Antibody substitutions against a Corynebacterium IrrE N-terminal-like domain-containing protein

Target sequence: MHRSTRCPRTGQKLMSTPNAMLPTDANPSRKKETMITDQELKIARQAESLGVDIAPDTQGLLLPGDLGGWFPHARRILFAPGLGYRNRIHTMAHELGHAIHGHPAGHDPRHERQADDFAANLLIDPHAYIEAEAIYEGNERAIAHELGITLGLLQHWKTQYERKAA

Starting antibody Fv, numbered sequentially along each chain: VH: QVQLVQSGAEVKKPGSSVKVSCKASGYWILLYSIHWVRQAPGQGLEWMGEIEPYDGDTDYNQRFKGRVTITADESTSTAYMELSSLRSEDTAVYYCARASLEKSDSFDIWGQGTLVTVSS VL: DIVMTQTPLSLSVTPGQPASISCRSSQSLVNSDGKNLLHWYLQKPGQSPQLLIYEASNRFSGVPDRFSGSGSGTDFTLKISRVEAEDVGVYYCMQTLQLPYTFGQGTKLEIK

Here is the predicted structure of the unmutated complex.
Amino acid sequence: MHRSTRCPRTGQKLMSTPNAMLPTDANPSRKKETMITDQELKIARQAESLGVDIAPDTQGLLLPGDLGGWFPHARRILFAPGLGYRNRIHTMAHELGHAIHGHPAGHDPRHERQADDFAANLLIDPHAYIEAEAIYEGNERAIAHELGITLGLLQHWKTQYERKAA
Amino acid sequence: QVQLVQSGAEVKKPGSSVKVSCKASGYWILLYSIHWVRQAPGQGLEWMGEIEPYDGDTDYNQRFKGRVTITADESTSTAYMELSSLRSEDTAVYYCARASLEKSDSFDIWGQGTLVTVSS
Amino acid sequence: DIVMTQTPLSLSVTPGQPASISCRSSQSLVNSDGKNLLHWYLQKPGQSPQLLIYEASNRFSGVPDRFSGSGSGTDFTLKISRVEAEDVGVYYCMQTLQLPYTFGQGTKLEIK
């Protein structure tokens, strides 16, 4: 507990299978020369400004089943190797949320909500959502796919957005 | 801990090639460009080239006239610099360095250096 | 290529005294954001270079506050308010405005 923050899966367990069911669109249009996306670079730039390192967990420091972790004493974010793009940016943004808020090691539900609030605000452009909503209406899976994010993050963002708009 | 660890010293004959490795640990190698800099004995620093992960491009100092090839292997978290057609003037310590994202490409992490000696 | 010229090339300082190193570029190092793309490094004996100052005036993490950088455009200065034994080595300026990136010739700092 005191040596690392174990982040629970931020709903990504329920979303990873649907993303795995769409393998074809991730490959043909993707540029092989460009290994890092704009969203990943955005996350990395903010992490560097905070003195926070981001790396894949090649040494097995994450607990089994964890997609990522924030390690406050090392000021380091780890993510599980082999994550698909949407799960990876969600995980990285979530852990950056812990770093931004200065969360200690541990598993506090309030801290997890704050981290997901941060990830949603970072990764979801409200104007892009409005445009996708106009096309797909209530089809949240299609909207999340169009926006390049996980379904769980979209659902979290909608809850947050509705609270602010009320 | 973020670090760059380079391969060991090499002794080469003129006309041959050398390939120096630079293993990144503690960060995701694709997030940052890796630059190569050399230093001849008792001399200053000379920029050789770089590889940029987000567009996959390389750029080389024209002073080397195509003798330098820089590559990276994400699966092993390792960058490589190959210098061909070696001359005695290529005797130097070769460094890899990571360029910052938010500090205008200042080199915030350096490898320990690799001495390459070119002699007949 | 942008030519970077350092003066002096060698400097001998009594411990506790200040030191000042100049770096001049053959053209302005100001980018479109108004930042000066000039950085300072220290290479201690037998070691790799290490970043001291980035963007002309910002101290890198862990660098003592006796180090300061100033200047803009084409003229830049690194100052050490009170030189200590651990400050011995060669100081380099580097520009990152355009490729190829270029370094000054280096300034060797020694203790008297």

All structures and effects described here are computed predictions, and none has been confirmed by experiment.

1. In the starting design, which serves as the first reference, heavy-chain Y54 in CDR-H2 rests against target I36. What does Y54D do? The predicted effect is strongly negative, and the reference stays. The variant has no reliable placement on the target, so its contacts are unknown. In this background, the interface may depend on the ring covering the nonpolar isoleucine.

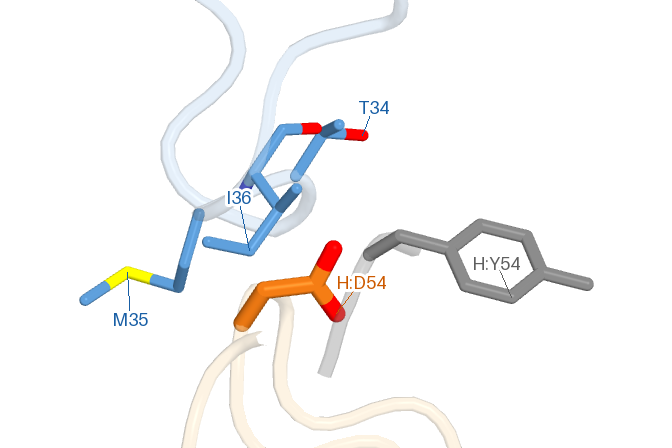
Heavy-chain Y54D is overlaid on the reference pose, with the old side chain in gray, the new one in orange and target T34, M35 and I36 in blue. Only one of the repeated predictions is pictured each time, with dashes for its possible hydrogen bonds; the description keeps to bonds found in a majority of the models.

2. Heavy-chain E102 in CDR-H3 lies against target R45 and forms a salt bridge with it, while its backbone hydrogen-bonds to target E48. How does E102Y fare? Predicted binding is much weaker, and the substitution is dropped. No dependable pose emerges, but a bulky ring may be a poor fit beside this target helix.

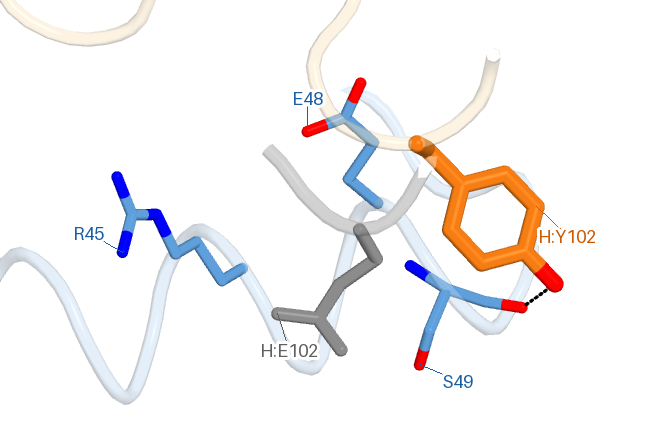
Heavy-chain E102Y is shown with target R45, E48 and S49.

3. What if the same heavy-chain glutamate, with its salt bridge to target R45, undergoes E102V? Predicted affinity rises, and this variant becomes the reference. Valine packs against target R45 and E48, heavy-chain S100 gains a hydrogen bond to E48, and heavy-chain L31 loses contact with target I36. A compact, uncharged side chain probably suits a site so near the acidic E48, even at the cost of the salt bridge.

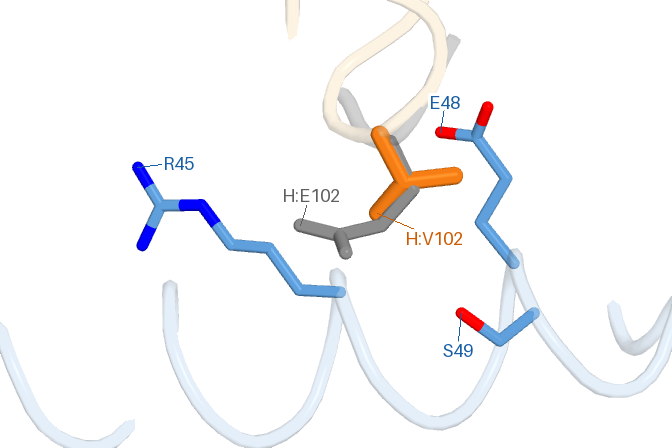
Heavy-chain E102V appears beside target R45, E48 and S49.

4. Heavy-chain W28 in CDR-H1 contacts target I36, P56, F79 and R88, and shares a backbone hydrogen bond with target I54. What follows from W28Y? It is predicted to be tolerated, with no clear gain, so tryptophan stays. The pose shifts, and both the new tyrosine and heavy-chain L30 lack contact with I36. Tyrosine keeps the other partners and the backbone bond, which suggests that either aromatic ring can serve.

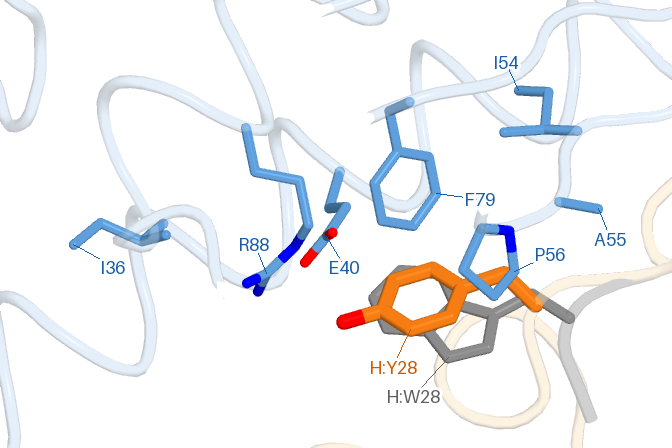
Heavy-chain W28Y is drawn among target residues including I36, I54, P56, F79 and R88.

5. How does the design respond to heavy-chain L31V, at a CDR-H1 leucine that touches target A44 and I54? The predicted effect is negative, and leucine is kept. Valine meets target I36, L41 and A44 but misses I54, while heavy-chain W28 trades target R88 for A55 and M92. The shorter side chain may lack the reach to span from the helix at A44 to the strand at I54.

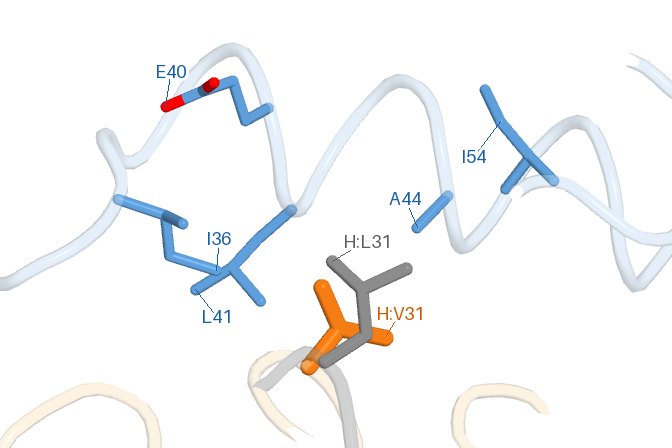
Heavy-chain L31V is shown with target I36, E40, L41, A44 and I54.

6. Heavy-chain S100 in CDR-H3 hydrogen-bonds to target E48. What happens with S100D? Predicted affinity falls sharply, leaving the reference unchanged. The variant cannot be placed with confidence. A likely cause is that aspartate replaces a hydrogen-bond donor with a negative charge next to the target's glutamate.

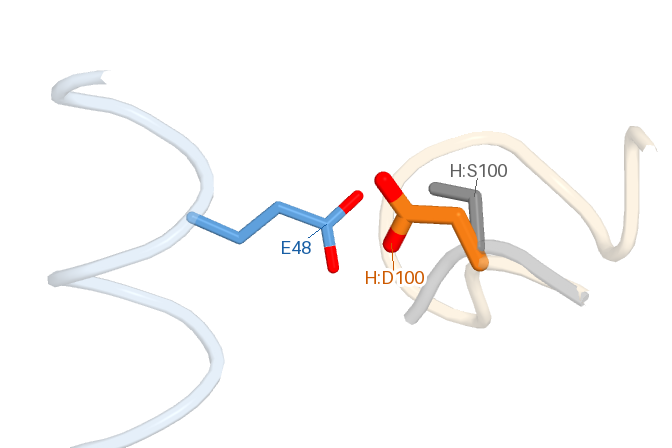
Heavy-chain S100D is overlaid on the reference pose beside target E48.

7. The backbone of heavy-chain G26 in CDR-H1 hydrogen-bonds to target R76. What is the effect of G26D? It is predicted to be damaging and is not carried forward. Aspartate lies against R76 and forms a salt bridge, but the backbone bond disappears and the pose shifts, with heavy-chain W28 now touching target M92. Glycine may allow a loop shape that is worth more than the added charge pair.

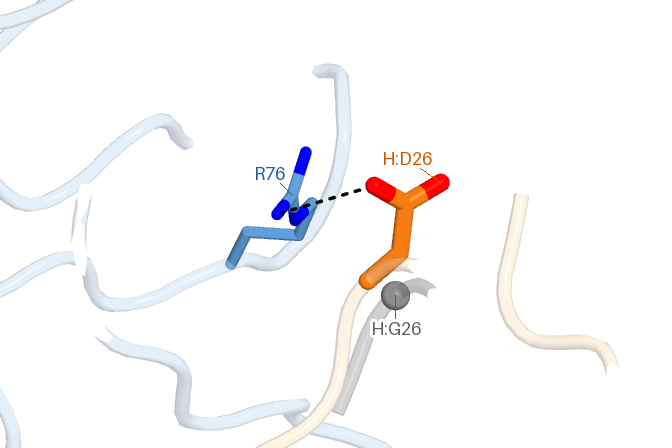
Heavy-chain G26D appears with target R76.

8. Where does heavy-chain S100T, replacing the serine that hydrogen-bonds to target E48, leave the design? Predicted binding is about the same, and the reference keeps serine. Threonine only grazes E48, but the backbone of heavy-chain V102 gains a hydrogen bond to that residue. The new bond may offset the lost one, making this small, neutral replacement acceptable.

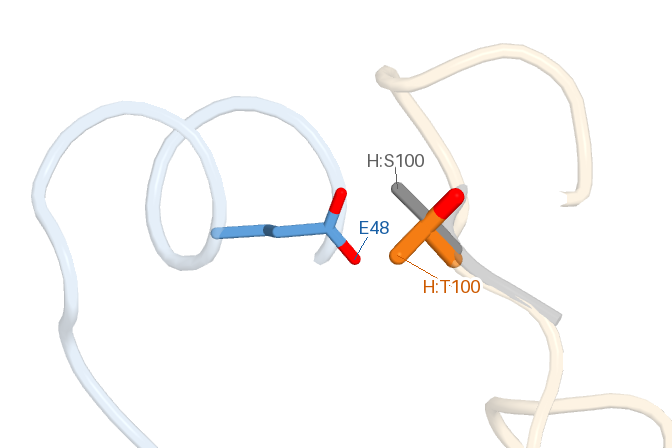
Heavy-chain S100T is drawn next to target E48.

9. Heavy-chain Y27 in CDR-H1 makes only glancing contact with target I54, A55 and R76. What does Y27S bring? The predicted effect is large and negative, so tyrosine remains. No trustworthy pose results, and the light contacts of tyrosine do not explain such a loss. Its ring may instead support the shape of the loop carrying heavy-chain W28.

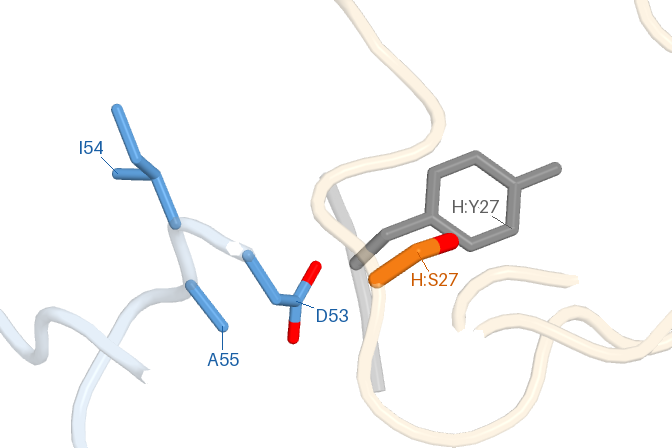
Heavy-chain Y27S is shown with target D53, I54 and A55.

10. How does heavy-chain Y27E compare with the reference, whose tyrosine brushes target I54, A55 and R76? Predicted binding is far weaker, and the variant is set aside. Its placement is uncertain. Since neither a small polar residue nor a longer acidic one serves here, the bulk or aromatic character of tyrosine probably matters.

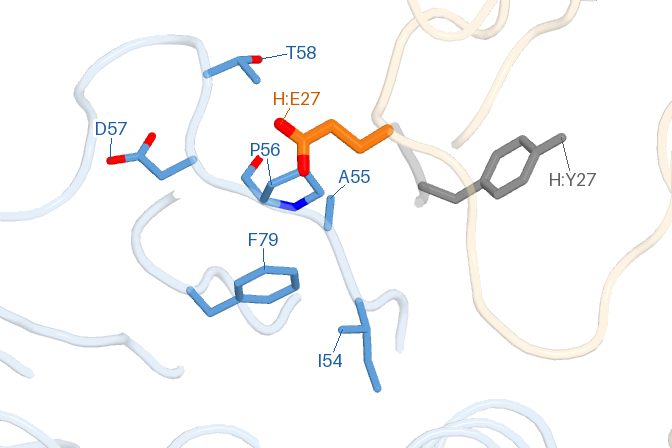
Heavy-chain Y27E is overlaid on the reference pose near target I54, A55, P56, D57, T58 and F79.

11. Heavy-chain Y54 still rests on target I36 in the reference, which carries E102V. What does Y54D do in this setting? It is predicted to be advantageous and joins the reference. Aspartate packs against target M35 and I36, and heavy-chain L31 regains contact with I36. The smaller residue may let this target loop settle closer. Only E102V separates this variant from that of step 1, so the effect at heavy-chain position 54 appears to depend on CDR-H3.

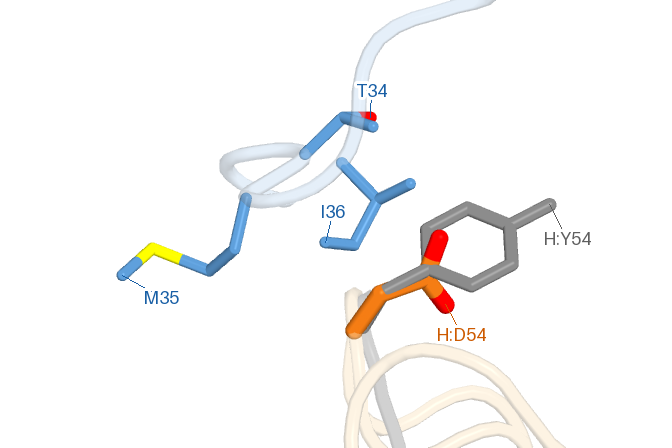
Heavy-chain Y54D appears beside target T34, M35 and I36.

12. Heavy-chain D108 in CDR-H3 holds its negative charge close to that of target E48. What comes of D108G? Predicted binding is stronger, and the variant becomes the reference. Glycine makes no lasting target contact, but heavy-chain Y32 now packs against E48 and heavy-chain L31 against target I54. Heavy-chain K103 loses its salt bridge to E48, and heavy-chain L30 its contact with target M35. Relief of charge repulsion plausibly outweighs those losses.

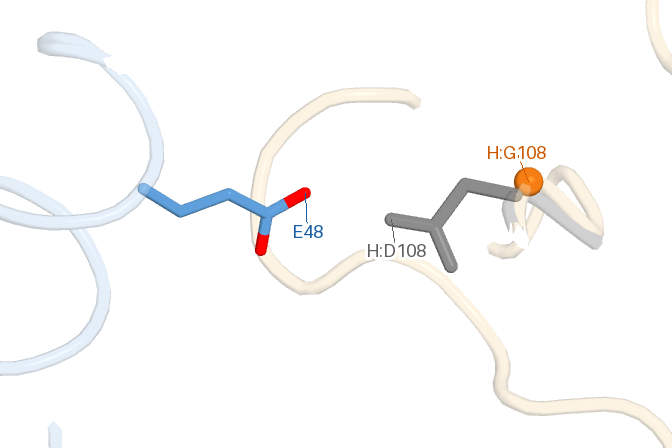
Heavy-chain D108G is shown with target E48.

13. What happens when heavy-chain S100R puts a positive charge in place of the serine hydrogen-bonded to target E48? Predicted affinity falls steeply, and serine stays. There is no reliable pose to inspect. Although its charge complements E48, arginine is probably too large for a site that accepts serine and threonine.

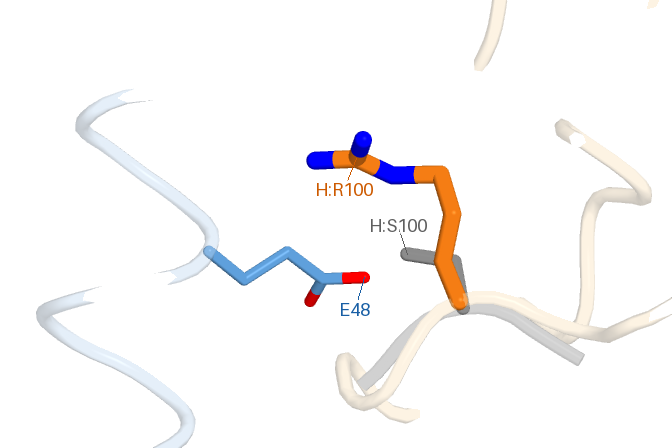
Heavy-chain S100R is drawn beside target E48.

14. Heavy-chain L30 in CDR-H1 leans on target I36. How does L30T fare? It is predicted to be severely damaging, so the reference stands. Threonine still touches I36, while neighboring heavy-chain L31 loses target I54. These changes hardly account for the size of the effect, though a short, polar, beta-branched residue may cover I36 less well or alter the loop.

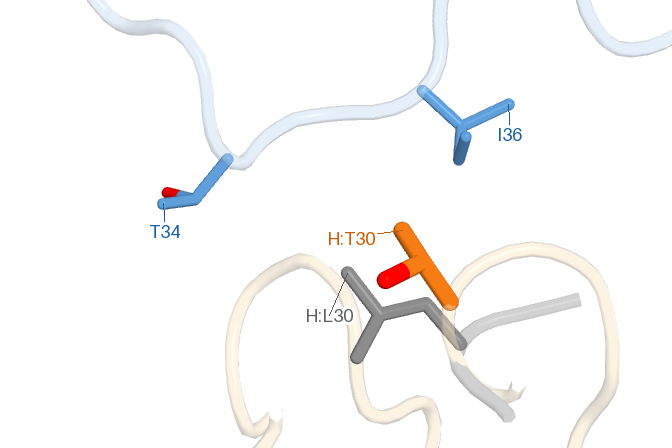
Heavy-chain L30T appears with target T34 and I36.

15. Heavy-chain L31 now contacts target I36, A44 and I54. What does L31P do? The predicted effect is strongly negative, and leucine is retained. Proline keeps I36 and A44 but misses I54, the pose shifts, and heavy-chain W28 loses target I36, P56 and R88. Like valine, proline may be too short, and its constrained backbone could also distort CDR-H1.

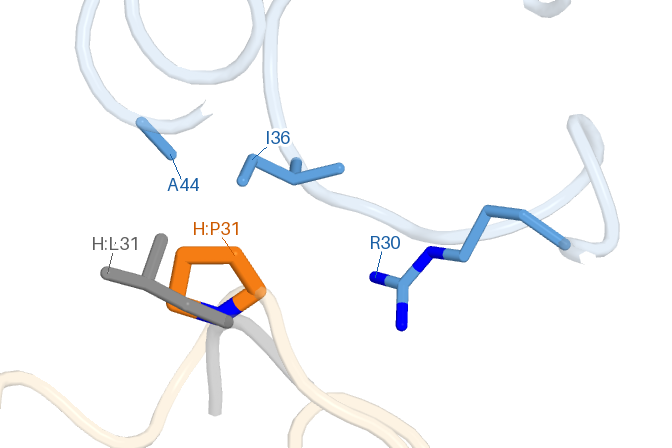
Heavy-chain L31P is shown near target R30, I36 and A44, with the reference antibody overlaid on the variant's pose.

16. What is the result of heavy-chain L30M, at the leucine that sits against target I36? Predicted affinity is essentially unchanged, and the reference keeps leucine. Methionine makes the same contact with I36. Together with step 14, this suggests that the position needs a fairly long nonpolar side chain, with some freedom in its shape.

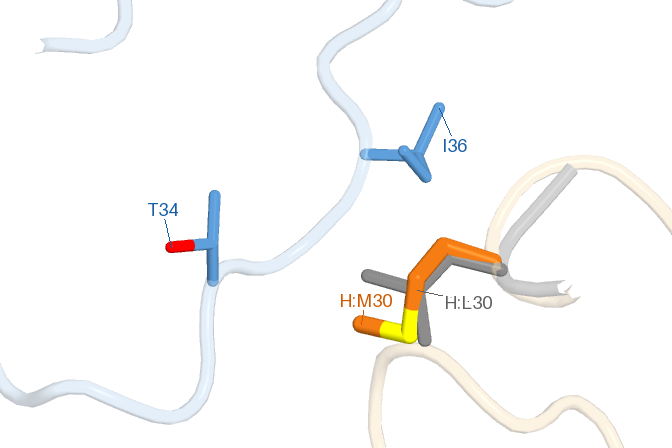
Heavy-chain L30M is drawn with target T34 and I36.

17. Heavy-chain Y32 in CDR-H1 both lies against target E48 and hydrogen-bonds to it. How does the design respond to Y32I? Predicted binding is much weaker, and the substitution is not kept. The variant's pose is uncertain. Isoleucine has neither the hydroxyl nor the flat ring of tyrosine, so it probably makes a poor partner for the glutamate.

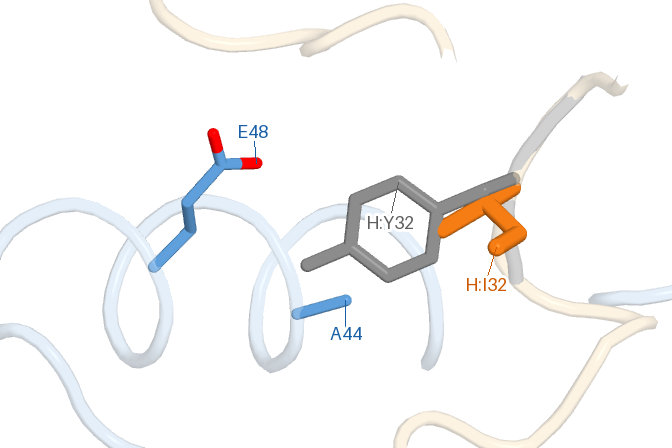
Heavy-chain Y32I is overlaid on the reference pose beside target A44 and E48.

The best design of the series is the reference from step 12, which carries heavy-chain Y54D, E102V and D108G. Its predicted binding is much stronger than that of the starting design, and its interface is modelled with confidence.

Final sequence: VH: QVQLVQSGAEVKKPGSSVKVSCKASGYWILLYSIHWVRQAPGQGLEWMGEIEPDDGDTDYNQRFKGRVTITADESTSTAYMELSSLRSEDTAVYYCARASLVKSDSFGIWGQGTLVTVSS VL: DIVMTQTPLSLSVTPGQPASISCRSSQSLVNSDGKNLLHWYLQKPGQSPQLLIYEASNRFSGVPDRFSGSGSGTDFTLKISRVEAEDVGVYYCMQTLQLPYTFGQGTKLEIK

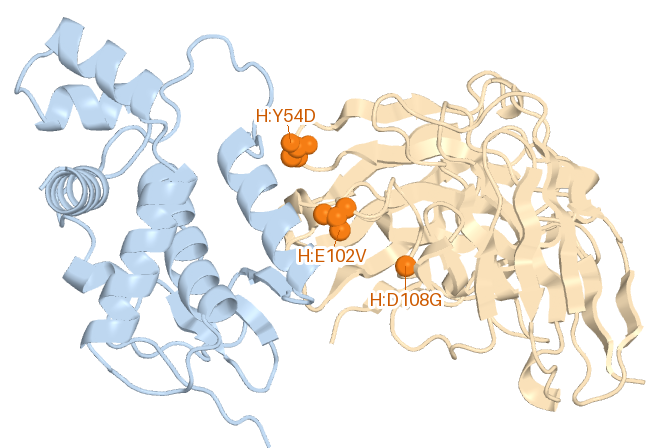
The whole final complex shows the target in pale blue and the antibody in pale orange, with side chains that differ from the start as orange spheres.

Against this target, the predictions favor an interface carried by the heavy chain, with CDR-H1 covering a largely nonpolar surface. Heavy-chain position 28 suits tryptophan or tyrosine against target P56, F79 and R88, with its backbone bonded to target I54. Heavy-chain position 30 suits leucine or methionine against target I36, and position 31 suits leucine, which reaches target I36, A44 and I54. Heavy-chain G26 and Y27 are best kept, probably for the shape of the loop. In CDR-H2, D54 meets target M35 and I36 and hydrogen-bonds to the I36 backbone, but it is favored only once heavy-chain E102V is present.

Around target E48, the predictions favor neutral hydrogen-bond donors and close packing. On the heavy chain, that means tyrosine at 32, serine or threonine at 100, a compact valine at 102 and glycine rather than aspartate at 108. Heavy-chain L101, which is not varied, adds packing against target A44 and R45 and a backbone bond to E48.

The predictions disfavor acidic side chains near target E48, bulky replacements at heavy-chain 100 and 102, shorter residues at heavy-chain 30 and 31, and loss of the tyrosine at heavy-chain 27 or 32. Complementary charge alone is a poor guide, since heavy-chain G26D and S100R both offer it and both lower predicted affinity.